Researcher: The target is a DUF5329 family protein from a Gammaproteobacteria bacterium: MIPKLLFVLLLGISTPAYASNQLDLQIQQLLNLVSESNCSFVRNGKTHSSRESVKHINRKYAHYEKDIDSIDSFIELTATKSLFTGKQYLVHCDDQVMPSAEWMHRKVTELGRQS

The starting nanobody, numbered sequentially along its chain, is: EVQLVESGGGLVQPGGSLRLSCAASGRTSSMLAMAWFRQAPGQEREFVAGIDFIVDSTLYADSVRGRFTNSRDNSKNTLYLQMNSLRAEDTAVYYCAALVYPPGGRGILASRYQYWGQGTLVTVSS

Predicted starting complex, target first:
Amino acid sequence: MIPKLLFVLLLGISTPAYASNQLDLQIQQLLNLVSESNCSFVRNGKTHSSRESVKHINRKYAHYEKDIDSIDSFIELTATKSLFTGKQYLVHCDDQVMPSAEWMHRKVTELGRQS
Amino acid sequence: EVQLVESGGGLVQPGGSLRLSCAASGRTSSMLAMAWFRQAPGQEREFVAGIDFIVDSTLYADSVRGRFTNSRDNSKNTLYLQMNSLRAEDTAVYYCAALVYPPGGRGILASRYQYWGQGTLVTVSS
């Protein structure tokens, strides 16, 4: 039988560094989906390409990195709404329009099913 | 801490121009945005114009769009408001404000700003 002490040691080794790596992987997977989407992204009534939107999200990510501890907080701080107006960002794919945060949460759910 | 000092207010005729300056000092690297607010007597502070430093974008209140230009000098940590085609309704005390924490709501709300200057009076009168 494996002793209780070995289980405790394994848990202690994997704490903050492991959690950070998982979040980083999730964020990069989500950004790749944005980059590959061929969708348009709308901020304050102005339309942007997926490539411009990845740049915008990365600028916010670099600034808010210390405040981001989950995929939910990543989406909230980098891709949900304008700082001044609070106006939600939108994604236009084909003939569908939805809030950017909703689109990204759907992609996170899809990534969880595929893994 | 961030310190903000406004200058450039004064008396001007309708149709005239003024340029306001706001010099920021202290821990300026912590600022997410800077904005101009104004307050007429008996009214709350209203957002006029702001610059989001993260994405280098500017927002104007509808009442000043096309007449006011917000800009900054990164080397001097100075925010400028060029006010053209001034009207009587532009009369107010103008405040510079700095945002250092992500707002829980909208960044046009004065209650979200942590640092403020003392204000500079702009009077538009014939």

Modeller: All structures and binding outcomes here are computed predictions, not measurements.

Researcher: Is the binder mutation G107L predicted to leave binding intact?

Modeller: No, it impairs predicted binding, so the starting design remains the template, the best design so far. Neither glycine nor leucine at this CDR3 position gives a reliable pose, so contacts cannot explain the loss.

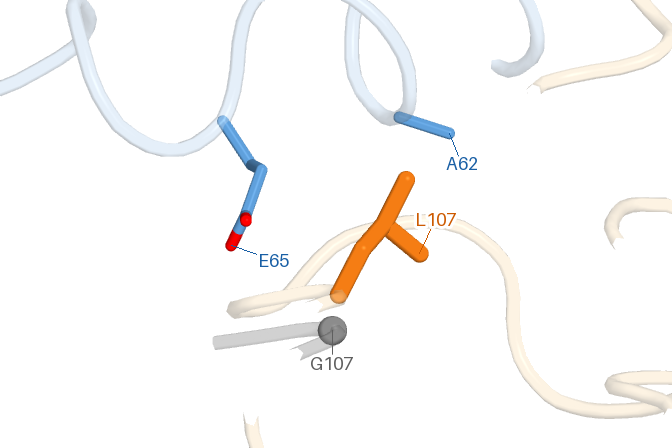
G107L near target Ala62 and Glu65, with the old binder laid onto the new pose (old side chain gray, new orange, target residues blue). Throughout, dashed lines are the polar contacts of just the one model drawn; the discussion ignores those that don't recur across predictions.

Researcher: Does Y101K, also in CDR3, hurt modelled binding?

Modeller: No, it helps, and joins the template. The model now settles on a pose, although Lys101 makes no consistent target contact, so the benefit may be indirect.

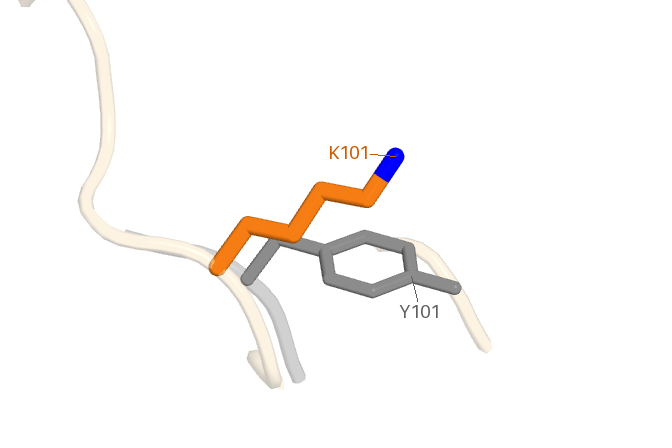
Y101K, with no target residue close enough to draw.

Researcher: Is the R106P variant predicted to be the better binder?

Modeller: No, it is predicted comparable, and the template keeps arginine. Either residue at this CDR3 position rests against target Thr85, suggesting that this contact needs no positive charge.

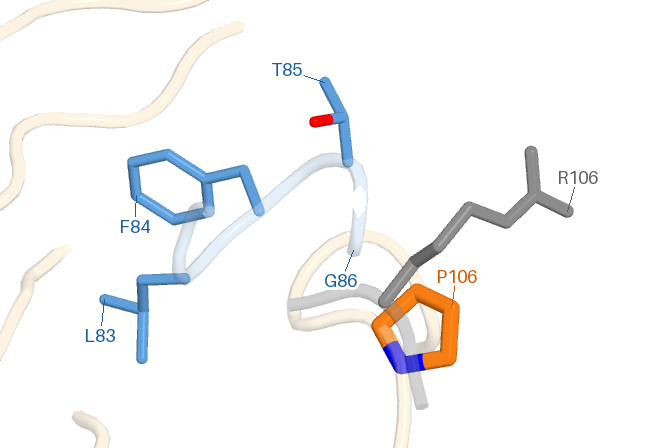
R106P beside target Leu83, Phe84, Thr85 and Gly86.

Researcher: Would A35V be expected to raise or lower binding?

Modeller: Lower it, most likely. Ala35 in CDR1 has no steady partner on the target, yet valine leaves the pose uncertain. Its branched side chain may disturb the nanobody's own packing.

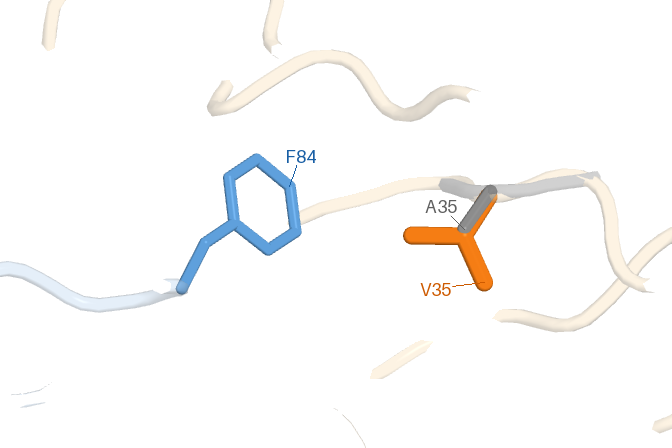
A35V laid onto the earlier design's pose, near target Phe84.

Researcher: Is D52W likely to strengthen binding?

Modeller: No, it probably weakens it greatly. Asp52 in CDR2 lies against target Leu83 and Phe84, and tryptophan gives no dependable pose. Although those neighbours are hydrophobic, there may be too little room for an indole ring.

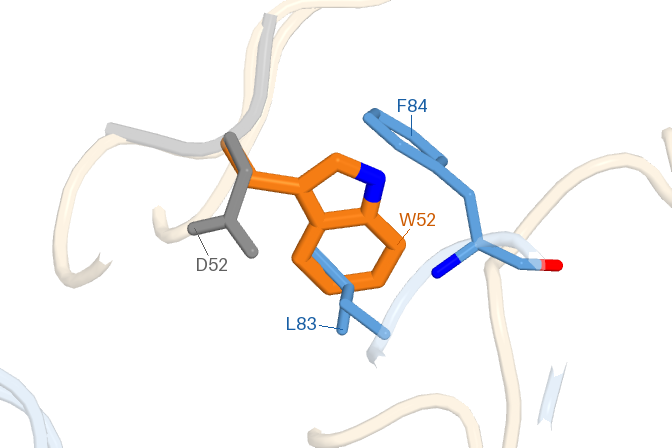
D52W laid onto the earlier design's pose, beside target Leu83 and Phe84.

Researcher: Does L32W leave predicted binding intact?

Modeller: No, it impairs it. Leu32 in CDR1 meets the rings of target His63 and Tyr64. With tryptophan the binder cannot be placed reliably, perhaps because it crowds that helix.

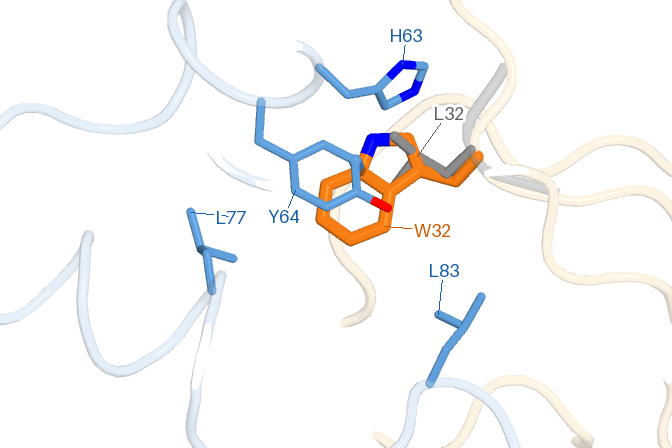
L32W with target His63, Tyr64, Leu77 and Leu83.

Researcher: Does F53W hurt binding in the model?

Modeller: No, predicted binding is essentially unchanged, so phenylalanine stays. Neither ring at this CDR2 position consistently reaches the target. Nearby, binder Asp52 gains a salt bridge to target Lys60 while binder Ile54 loses contact with target Tyr64, changes that may offset each other.

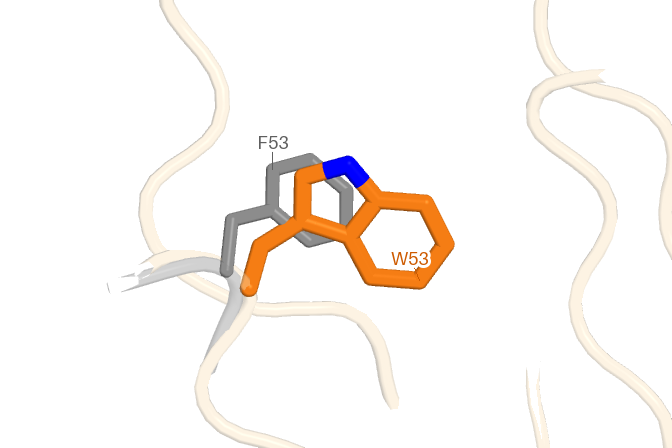
F53W, with no target residue within drawing range.

Researcher: Is G50W predicted to make a better binder?

Modeller: No, it is predicted far worse. Gly50 in CDR2 just grazes target Phe84, and tryptophan leaves no trustworthy pose. A large side chain may take up space that the target's ring needs.

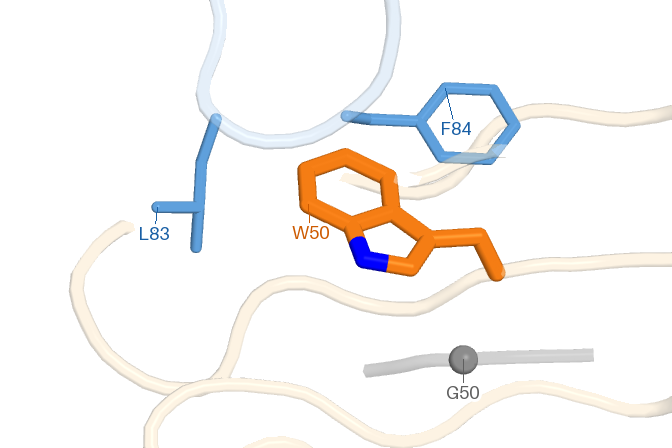
G50W beside target Leu83 and Phe84.

Researcher: Relative to the template, would L32G raise or lower expected binding?

Modeller: Raise it, most likely, and it is carried forward. Where leucine leans on target His63 and Tyr64, glycine only brushes His63. In CDR3, however, Pro102 gains contact with target Asp67, and Pro103 with target Tyr64. Removing bulk from CDR1 seems to let CDR3 settle against the helix.

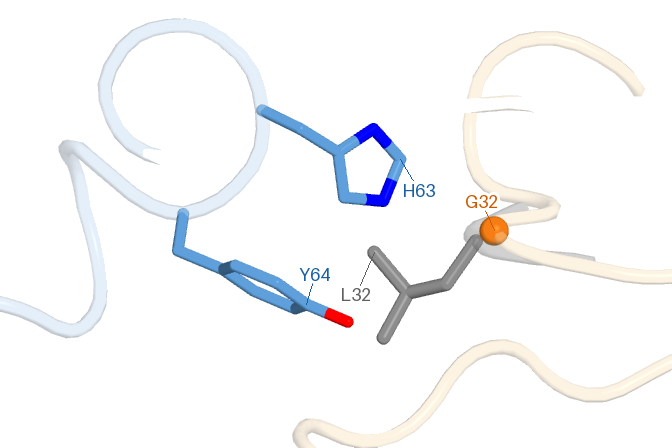
L32G beside target His63 and Tyr64.

Researcher: Is L99K likely to strengthen binding?

Modeller: No, it probably weakens it sharply. Leu99 in CDR3 makes a hydrophobic contact with target Leu83, and lysine leaves the pose unresolved. Burying a charge against that leucine is plausibly costly.

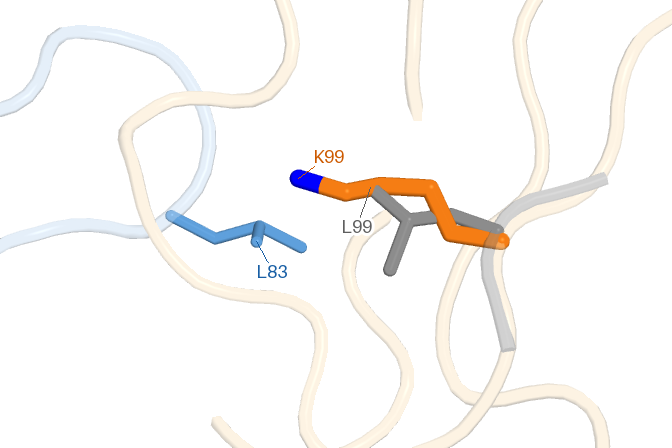
L99K laid onto the earlier design's pose, beside target Leu83.

Researcher: On the current template, does G107L leave modelled binding intact?

Modeller: No, it impairs it severely. Binder Gly107 now forms backbone-to-backbone hydrogen bonds with target Leu83 and Phe84, whereas leucine gives no reliable pose. This pairing may need glycine's small size or its unusual freedom of backbone angles.

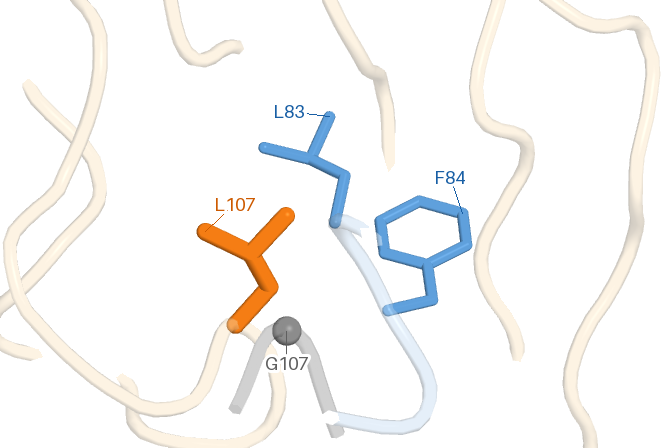
G107L beside target Leu83 and Phe84.

Researcher: Does G32N hurt predicted binding?

Modeller: Yes, badly. In place of glycine's light touch, asparagine hydrogen-bonds to target His63 and sits against both His63 and Tyr64, so its contacts alone do not explain the loss. Like leucine and tryptophan, it may occupy space better left open.

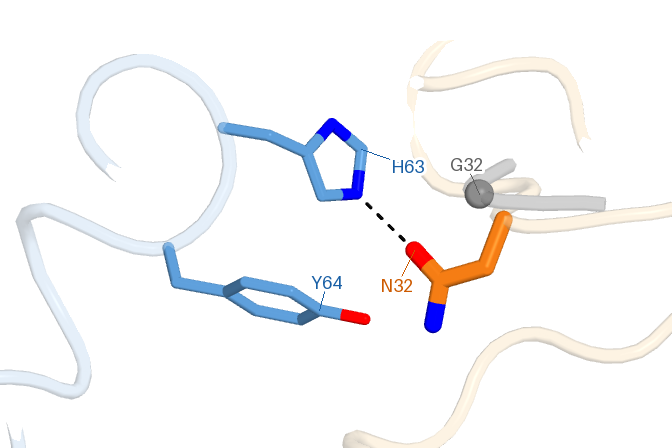
G32N beside target His63 and Tyr64.

Researcher: With Gly32 in the template, is the R106P variant predicted to be the better binder?

Modeller: Yes, it is predicted better, and it becomes the template. Arginine contacts target Thr85, while proline lies against target Gly86. Proline may steady the backbone next to binder Gly107. Since the same mutation is neutral before L32G, its benefit appears to depend on that change.

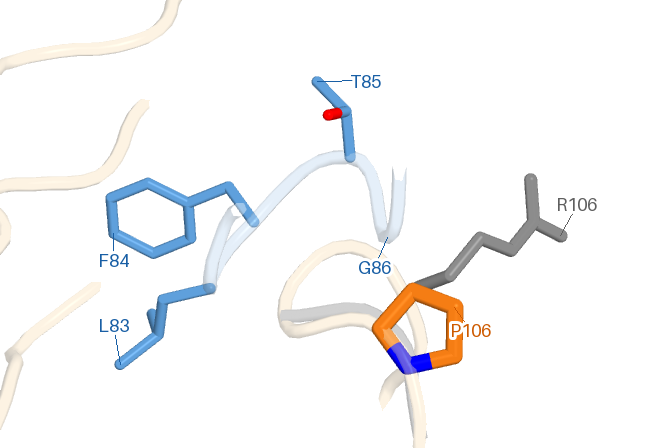
R106P with target Leu83, Phe84, Thr85 and Gly86.

Researcher: Would G50N be expected to raise or lower binding?

Modeller: Lower it, most likely by a lot. Glycine's glancing contact with target Phe84 gives way to an uncertain pose. Both a modest polar side chain and a large aromatic one fare poorly, which suggests a lack of room.

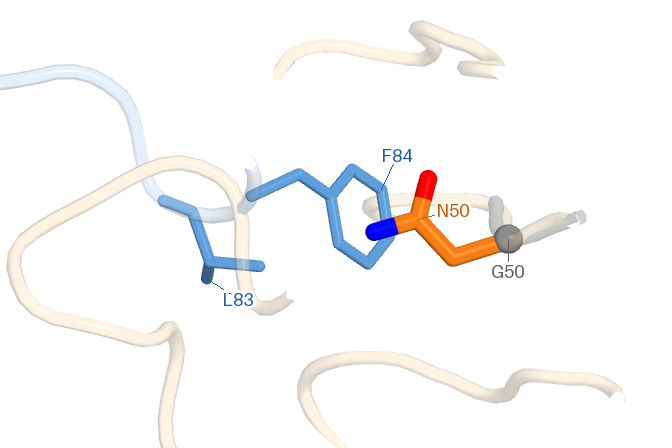
G50N laid onto the earlier design's pose, beside target Leu83 and Phe84.

Researcher: Is G107F likely to strengthen binding?

Modeller: No, it probably weakens it greatly. Glycine pairs with the backbone of target Leu83 and Phe84, but phenylalanine yields no convincing pose. As with leucine, a bulky side chain seems incompatible with so close an approach.

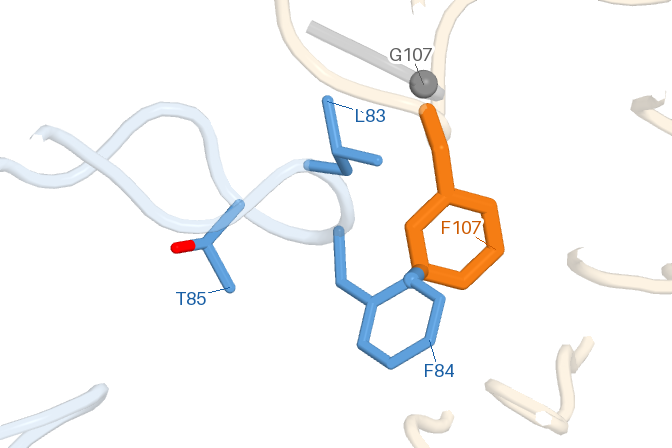
G107F beside target Leu83, Phe84 and Thr85.

Researcher: Does P102V leave predicted binding intact?

Modeller: No, it impairs it heavily. Pro102 in CDR3 nestles against target Tyr64 and Asp67, while valine holds no lasting contact. Binder Ile54 also stops packing against target Arg59, and binder Gly104 loses its backbone hydrogen bond to target Lys81. A new backbone hydrogen bond between binder Val55 and target Arg59, and a contact between binder Pro103 and target Leu77, do not compensate. Proline's ring may both fit the surface and shape the loop.

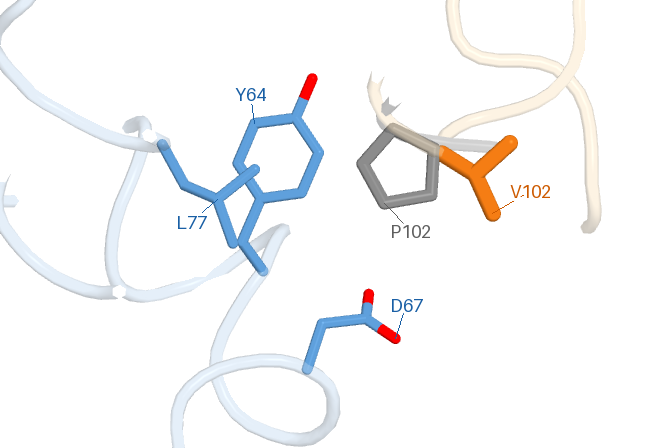
P102V with target Tyr64, Asp67 and Leu77.

Researcher: Does I54H hurt modelled binding?

Modeller: Yes, severely. Ile54 in CDR2 lies along target Arg59, Lys60, His63 and Tyr64, with a backbone hydrogen bond to Arg59. Histidine leaves the pose in doubt. Its flat, more polar ring probably fits poorly among those rings and the hydrocarbon stems of the charged residues.

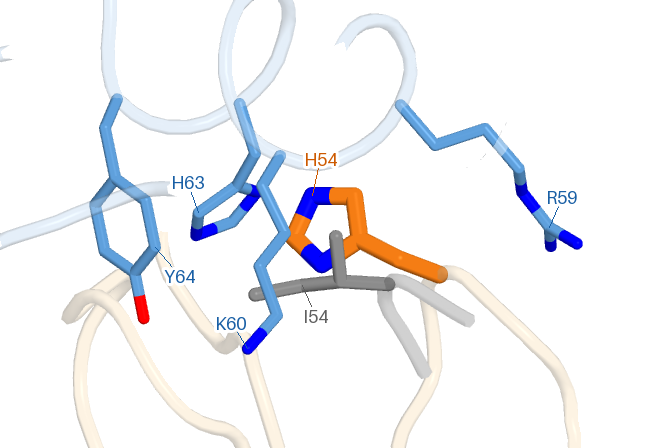
I54H laid onto the earlier design's pose, with target Arg59, Lys60, His63 and Tyr64.

Researcher: Is the R112Q variant predicted to be the better binder?

Modeller: Yes, it is predicted better, and it is kept. Neither residue at this CDR3 position steadily touches the target, and the backbone hydrogen bond between binder Gly104 and target Lys81 disappears. The mutation removes a positive charge, but the contacts do not explain the gain.

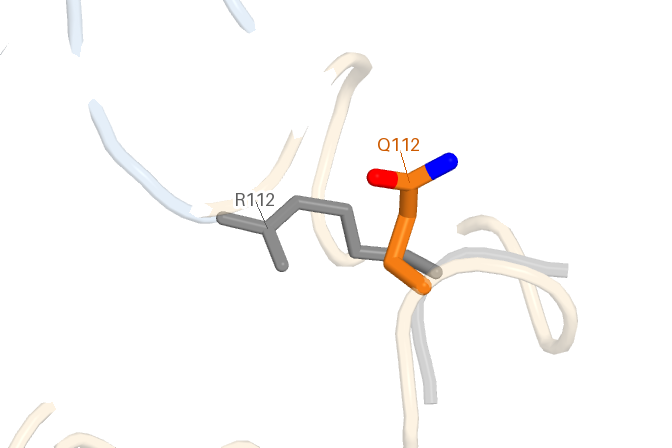
R112Q, with no target residue near enough to show.

Researcher: Which design is best overall?

Modeller: The L32G/Y101K/R106P/R112Q variant has a confidently modelled interface and is predicted to bind far better than the start: EVQLVESGGGLVQPGGSLRLSCAASGRTSSMGAMAWFRQAPGQEREFVAGIDFIVDSTLYADSVRGRFTNSRDNSKNTLYLQMNSLRAEDTAVYYCAALVKPPGGPGILASQYQYWGQGTLVTVSS

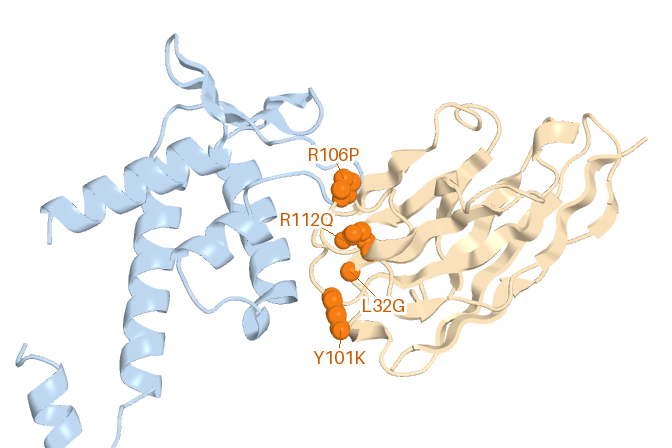
The final complex, with the target pale blue, the binder pale orange and side chains that differ from the start as orange spheres.

Researcher: What does this target want from a binder?

Modeller: The predictions favor a close fit around the target loop from Leu83 to Gly86. Binder Gly107 and Ile108 pair with its backbone, and binder Pro106 covers target Thr85 and Gly86. The binder's nonpolar Ala33, Phe47, Leu59 and Ile108, along with its compact Asp52, gather around target Phe84.

On the target's helical surface, they favor aliphatic side chains: binder Ile54 against Arg59, Lys60, His63 and Tyr64, binder Val55 against His56 and Lys60, and binder Pro102 against Tyr64, Asp67 and Leu77. Binder Asp56 adds a salt bridge to target Arg59.

Within the binder, they favor glycine at 32, 50 and 107 over every alternative tried, and Lys101 and Gln112 for reasons that remain unclear. They disfavor extra bulk at 35 or 52, lysine at 99, histidine at 54 and valine at 102. Above all, they favor leaving room for a close approach, even where a larger side chain would add contacts.